# Side-chain requirements of a nanobody against the TrpR-like protein YerC/YecD

A surface that mixes exposed backbone, charged groups and hydrophobic side chains asks a binder to cover the nonpolar parts without leaving the polar ones unpartnered. The site studied on the TrpR-like protein YerC/YecD from Bacillota, a short glycine-containing loop between helices, posed this problem to a 116-residue nanobody.

Target sequence: MDMLHTETVDKLFRAILSLKTIDECYALFIDLCTVNEIIEMAQRFDAADRLNRGENYAYITEKTGMSTATIARVRKCLLYGEGGYRLALSRISSDSEQNNDQKTSTESVNIDDKDKNAQQ

Starting nanobody sequence: QLQLVESGGGLVQAGGSLRLSCTASGSTRNMGWFRQGPGKEREFVAVIYVRVDYPYYVDSVKGRFTISRDNAKNTLYLQMNSLKSEDTAVYYCAAASRHDYDELYWGKGTRVTVSS

Computed backbone of the complex, before any changes:
């Protein structure tokens, strides 16, 4: 059995799964975490989103102030992890497509740096 | 030591199809395919994440390639349809072990040649 999969952790995840609104997420996570912990989690998720769209490390660092070490760790999880980033990003993108114009990504810039994983 | 064995490569005409297989000797966190064309660097093609059973593809193969996994056989498949000459490459199976978060394991590769 995976040592991470305990009754205590499962109960927390069941509580998280019960949340219905962003306000409920704020309420639980502010009680559960420090403000800095929430900010750091949000930054890691933003990095995953940006990497998933193909932004390179230099651009992400410039826009977010995040260290290259942090970006590299997020990238490792994005590529070789459990798929949690990919799954979550896909699900919230589907919700956005329902609420937004289906106009795809705005690479109107179309700089041909399609080498999304510029750094390996 | 996780071992990966690929099969299914071959010669096919453009527009044709091939199905690649890769069998793993043990449990994996994810399994996927990379490819290396002549004179090119190895590039990511597709991955499936085992815990969430979620596939992810590079843009150039979306809609043409389908990755899937048979959990009972520890076998990964890549169905390649509408093949193009630029799909010509050696295809490598890759997997992350459930017991080592920092290590990818690689197969020896199977050659796919798409003739025009």
């Amino acid at each position: 059995m995976d040592m991470l999969h305990t009754e205590t952790v499962d109960k927390l995840f069941r509580a998280i799964l019960s949340l219905k609104t962003i306000d409920e997420c704020y309420a639980l996570f502010i009680d559960l975490c420090t403000v800095n912990e929430i900010i750091e989690m949000a930054q890691r998720f933003d990095a995953a989103d940006r990497l998933n769209r193909g932004e390179n490390y230099a651009y992400i660092t410039e826009k977010t102030g995040m260290s290259t070490a942090t970006i590299a760790r997020v990238r490792k999880c994005l590529l070789y992890g459990e798929g949690g980033y990919r799954l979550a990003l896909s699900r919230i993108s589907s919700d956005s497509e329902q609420n937004n114009d289906q106009k795809t990504s705005t690479e109107s810039v179309n700089i041909d740096d399609k080498d999304k994983n510029a750094q390996q | 030591q996780l071992q990966l064995v690929e099969s299914g490569g071959g010669l096919v005409q453009a527009g044709g199809s091939l199905r690649l297989s890769c069998t793993a000797s043990g449990s994996t966190r994810n399994m996927g395919w990379f490819r290396q064309g002549p004179g090119k660097e190895r590039e990511f093609v597709a991955v499936i994440y085992v815990r969430v059973d979620y596939p992810y593809y590079v843009d150039s193969v979306k809609g043409r390639f389908t990755i899937s996994r048979d959990n009972a056989k520890n076998t990964l498949y890549l169905q390649m349809n509408s093949l193009k000459s630029e799909d010509t490459a050696v295809y490598y199976c890759a997997a992350a072990s459930r017991h080592d978060y920092d290590e990818l394991y690689w197969g020896k590769g199977t050659r796919v040649t798409v003739s025009s």

All structures and binding effects were computed rather than measured. Numbering is sequential along each chain and follows no antibody scheme.

At the start, binder residues R29, N30, Y49 and R51 lay around the target's G81–G83 loop. Binder V52, Y54 and Y56 faced the helix after the loop, and binder D102 and L104 the helix before it. Each step modified the running best.

## 1. N30S

In models of the complex, the N30S variant bound more favorably than the starting design. Serine kept the hydrogen bond to the backbone of target Y80 but lost the one to G81. As the pose shifted, binder Y49 gained a hydrogen bond to the target L79 backbone, while binder R29 lost its own to target Y80. The shorter side chain may have allowed better seating, and N30S was carried forward.

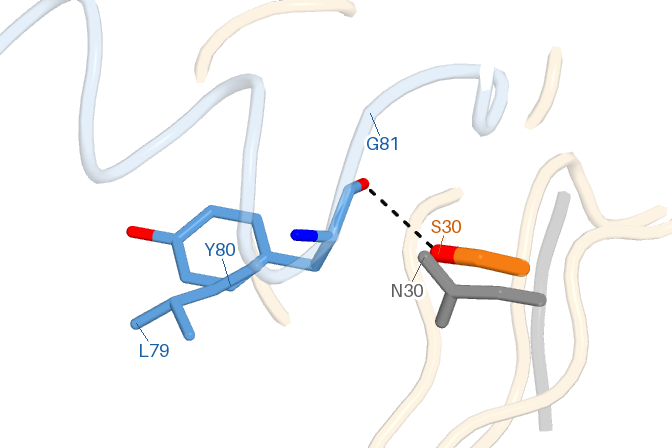
N30S, with the old side chain in gray, the new one in orange and target L79, Y80 and G81 in blue. These views use one predicted model apiece and draw its polar contacts as dashes; the text counts only contacts that most of the models share.

## 2. V52I and L104P

In silico, the affinity of the V52I/L104P variant improved over the running best. Isoleucine met target G83 and L87 as valine had, and proline stayed against target Y80. Binder F44 reached target L79 as binder Y49 left it, and binder R29 regained its hydrogen bond. Added nonpolar bulk or a stiffer loop could account for the gain, but neither was isolated. Both replacements were kept.

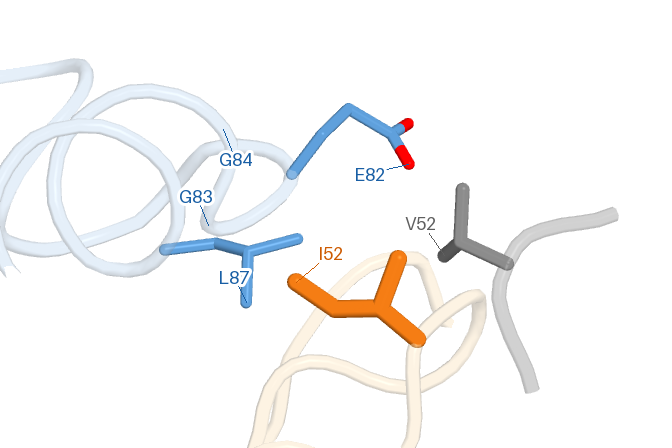
V52I beside target E82, G83, G84 and L87.

## 3. R51L and P104L

With R51L and P104L on the binder, predicted affinity decreased sharply relative to the running best. Binder L51 only grazed target E82, where arginine had formed a salt bridge, while the restored L104 still met target Y80. The lost charge pair was a plausible cause, although the reversion may have contributed.

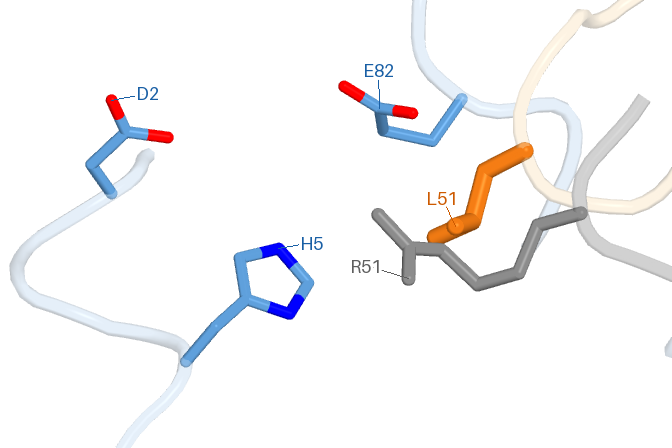
R51L near target D2, H5 and E82.

## 4. A96G

The A96G replacement enhanced predicted affinity and joined the running best. Alanine had rested against target Y80, which glycine scarcely reached. The contacts did not explain the gain, though removing the methyl group may have let the backbone settle differently.

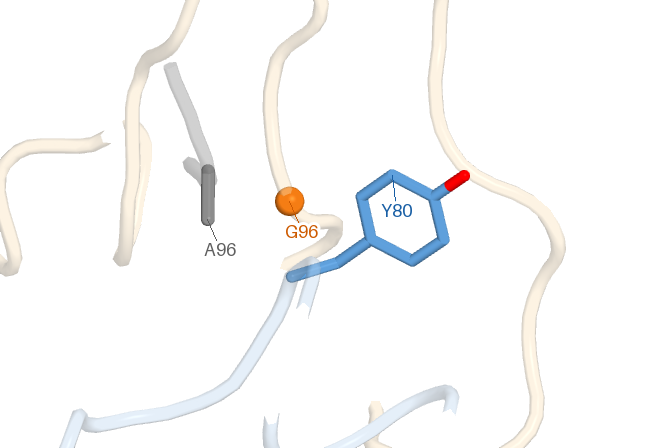
A96G next to target Y80.

## 5. R29Q and Y54E

The computed outcome for R29Q with Y54E, compared with the running best, was a large loss. Glutamine traded contact with target E82 for a hydrogen bond to the target Y80 backbone. Glutamate gave up tyrosine's contacts with target R86 and S90 and hardly reached L87. A carboxylate probably suited this partly nonpolar patch poorly, but the two effects could not be separated.

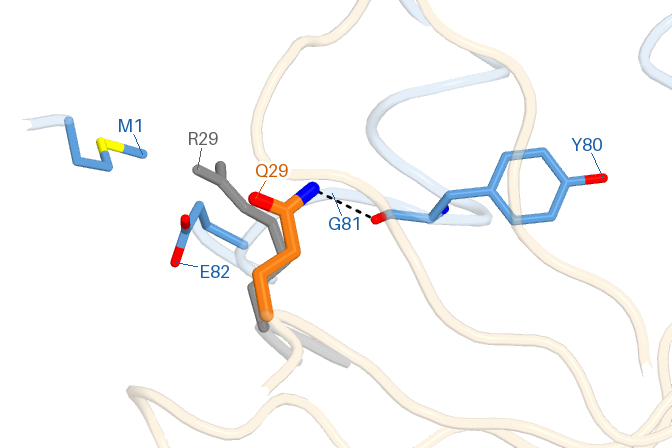
R29Q near target Y80, G81 and E82, with the old binder laid onto the new pose.

## 6. P104S

With P104S in place, binding was expected to decrease relative to the running best. Serine still touched target Y80, and binder W106 joined it there. Since contact persisted, the loss may have reflected proline's nonpolar ring or its restraint on the backbone.

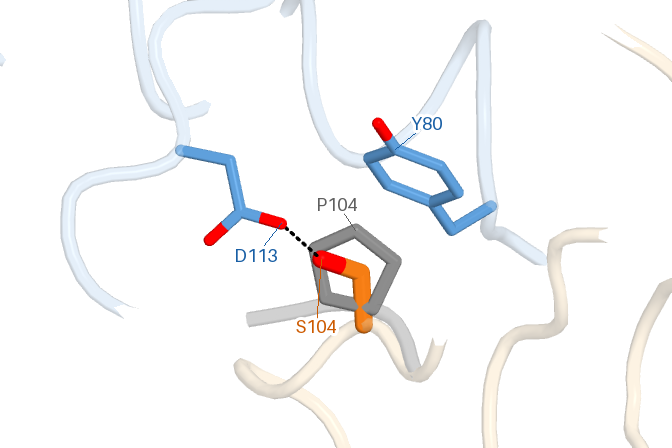
P104S with target Y80 and D113, the old binder superimposed on the new pose.

## 7. R51K and Y54F

In the modelled complex, the R51K/Y54F variant bound less favorably than the running best. Lysine kept the positive charge but reproduced neither the salt bridge to target E82 nor the hydrogen bond to target H5. Phenylalanine stayed against target R86 and L87 but could not bond to S90. Either replacement could have been responsible.

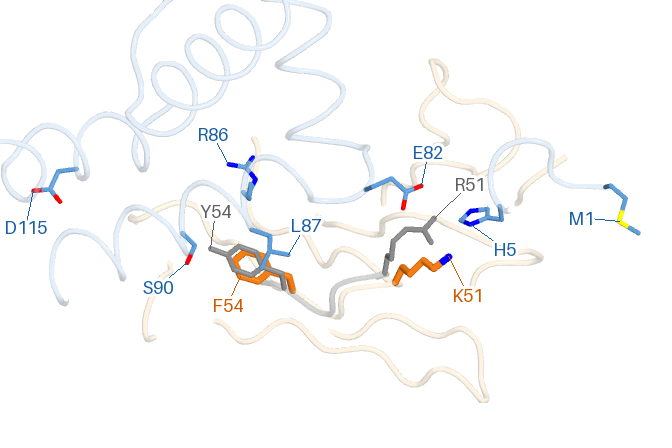
R51K and Y54F with target H5, E82, R86, L87 and S90.

## 8. Y54F

In silico, affinity with Y54F alone declined relative to the running best. The ring remained on target R86 but lost L87 and the hydrogen bond to S90. The hydroxyl may have helped to position the aromatic ring along this helix.

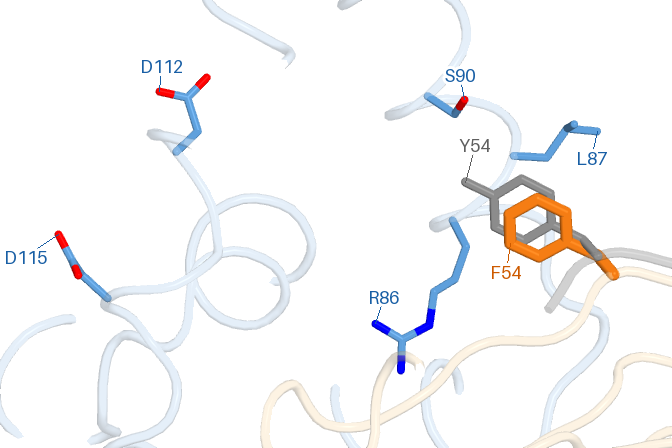
Y54F beside target R86, L87 and S90.

## 9. R51Y and Y56V

With R51Y and Y56V on the binder, predicted affinity fell far below that of the running best. Binder Y51 touched target E82 without a salt bridge and lost the bond to target H5. Binder V56 contacted target R86 and V109 but lost the hydrogen bond to N52. Binder F34 and F44 also left target L79, and new contacts with the target's C-terminal tail apparently did not compensate.

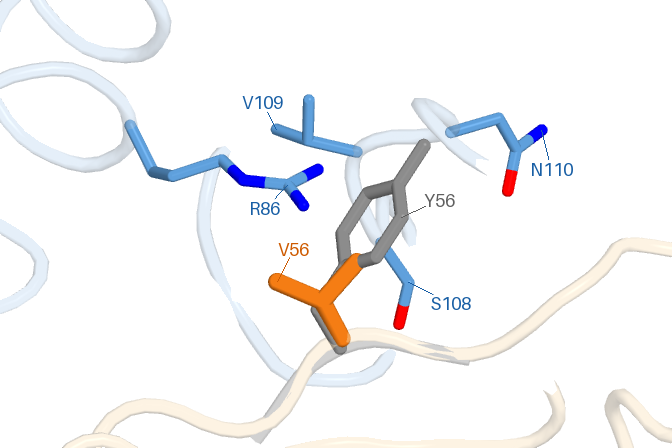
Y56V near target R86 and V109, with the old binder laid onto the new pose.

## 10. R29V and I52R

Together, R29V and I52R greatly reduced predicted affinity. Valine preserved the contacts with target G81 and E82. Binder R52 left target G83 and L87 for a salt bridge and a backbone hydrogen bond with E82, and binder Y54 lost target R86. Giving up nonpolar contact may have outweighed the new bonds, although R29V could also have been costly.

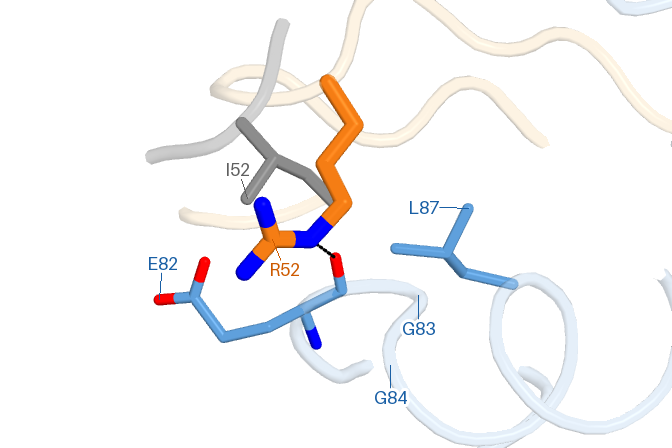
I52R beside target E82, G83 and L87.

## 11. R29L

Against the running best, the predicted outcome for R29L was a loss. Leucine retained contact with target E82 but not G81. Arginine's reach, or its positive charge near the glutamate, may have mattered even without a salt bridge.

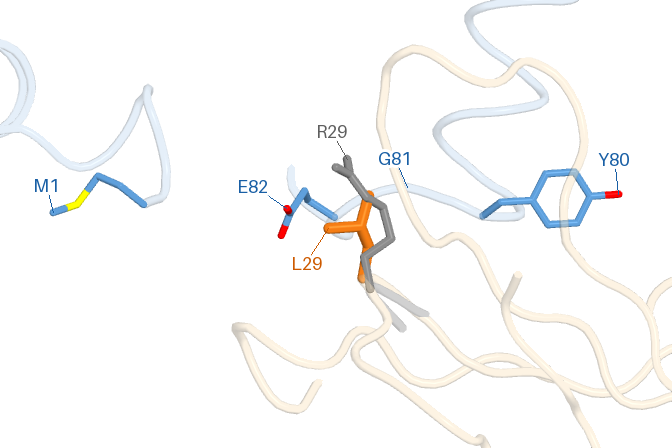
R29L near target Y80, G81 and E82.

## 12. Y54K and P104W

Once Y54K and P104W were introduced, binding was expected to drop steeply relative to the running best. Lysine lost target R86 and S90 and merely brushed L87. Tryptophan remained on target Y80, while binder Y56 lost its bond to target N52. Repulsion from target R86 and excess bulk at binder position 104 were both possible causes.

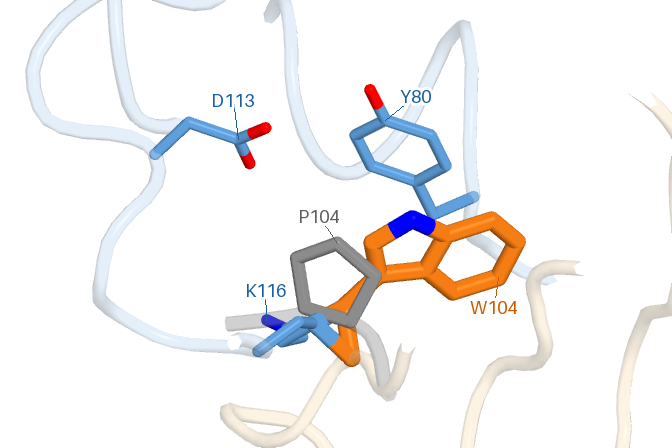
P104W with target Y80, D113 and K116, the old binder superimposed on the new pose.

## 13. Y49H

In models of the complex, the Y49H variant bound far less favorably than the running best. Tyrosine had lain across the target loop and hydrogen-bonded to target R86 and the L78 backbone. Histidine made neither bond and touched only target E82 and G83, suggesting that it was too short to span the site.

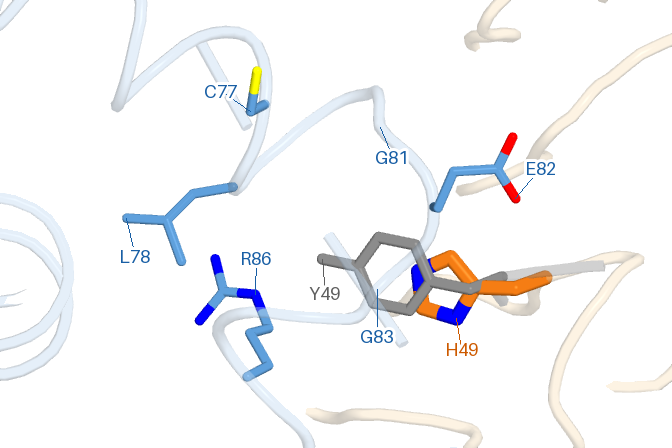
Y49H among target L78, G81, E82, G83 and R86.

## 14. R29H

The computed affinity of the R29H variant declined relative to the running best. Like leucine, histidine kept target E82 and lost G81. Because it is shorter than arginine and mostly neutral, reach and charge both remained possible explanations.

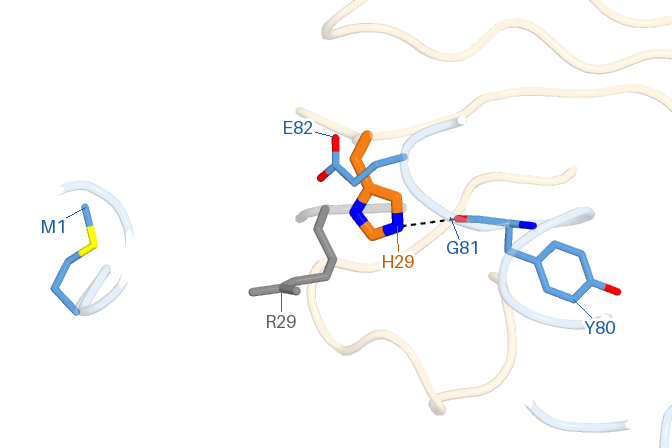
R29H near target Y80, G81 and E82.

## 15. Y54L

With Y54L on the binder, predicted affinity roughly matched the running best, which was left unchanged. Leucine contacted target L87 but lost R86 and S90, while binder W106 gained target Y80. The hydrogen bond to target S90 thus appeared dispensable. Leucine held target L87 where phenylalanine alone had not, which may explain their different outcomes.

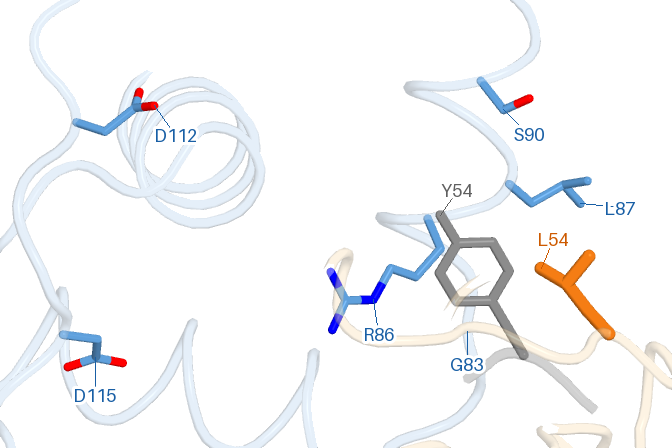
Y54L beside target R86, L87 and S90.

## 16. Y56D

The Y56D replacement strongly reduced predicted affinity. Aspartate formed a salt bridge with target R86, but tyrosine's packing there and its hydrogen bond to target N52 disappeared. A charge pair, which is costly to desolvate, seemed a poor exchange for the long phenolic side chain.

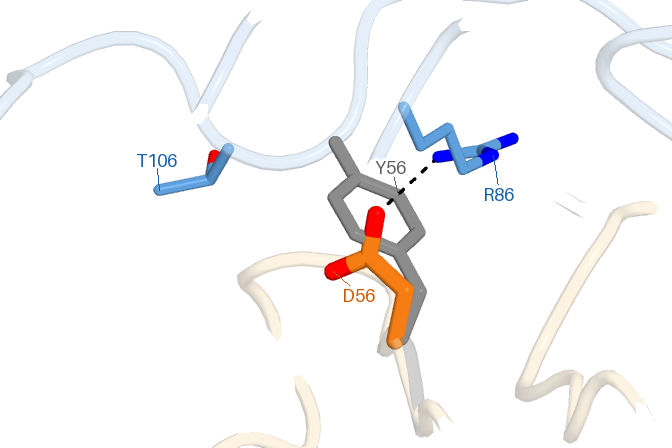
Y56D near target R86 and T106, with the old binder laid onto the new pose.

## 17. Y56N

The modelled outcome for Y56N, compared with the running best, was a large loss. Asparagine touched and hydrogen-bonded to target R86 but lost N52, and binder Y54 slipped off target R86. As with aspartate, engaging the arginine alone appeared insufficient.

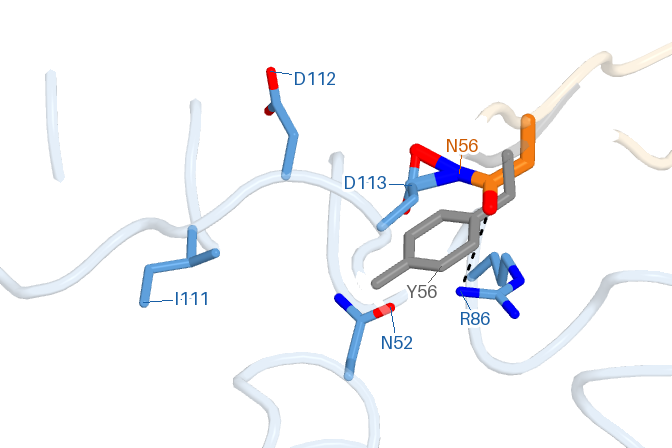
Y56N with target N52 and R86.

## What the predictions favored

The best design emerged at step 4 and carried N30S, V52I, A96G and L104P. It was predicted to bind far better than the start, with moderate confidence in the interface. Binder E103, rather than D102, now formed the salt bridge with target K76.

Final sequence: QLQLVESGGGLVQAGGSLRLSCTASGSTRSMGWFRQGPGKEREFVAVIYVRIDYPYYVDSVKGRFTISRDNAKNTLYLQMNSLKSEDTAVYYCAAGSRHDYDEPYWGKGTRVTVSS

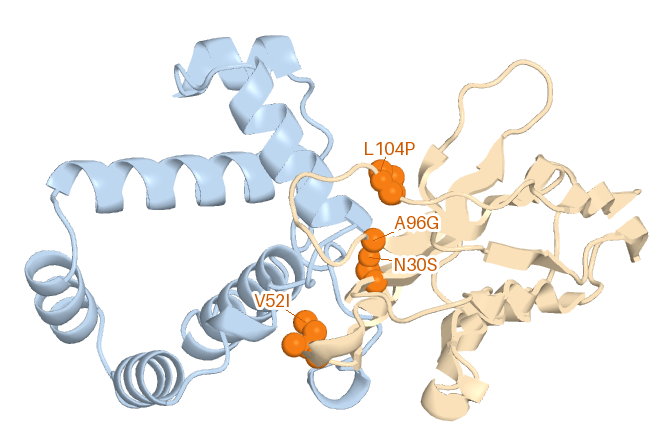
The final complex, with the target in pale blue, the binder in pale orange and the side chains changed from the start as orange spheres.

The predictions most clearly favored tyrosines at binder positions 49 and 56, the first spanning the target loop and the second linking target R86 and N52. They also favored arginine at binder position 29 and probably at 51, although the latter was changed only in paired replacements. Small residues suited binder positions 30 and 96, and proline suited 104, all beside target Y80. Near target L87, the preference was for tyrosine or leucine at binder position 54 and, less certainly, isoleucine at 52.

The predictions argued against shorter polar residues at binder positions 49 and 56, phenylalanine at 54 and, on paired evidence only, charges at 52 or 54. New salt bridges did not rescue variants that gave up existing packing.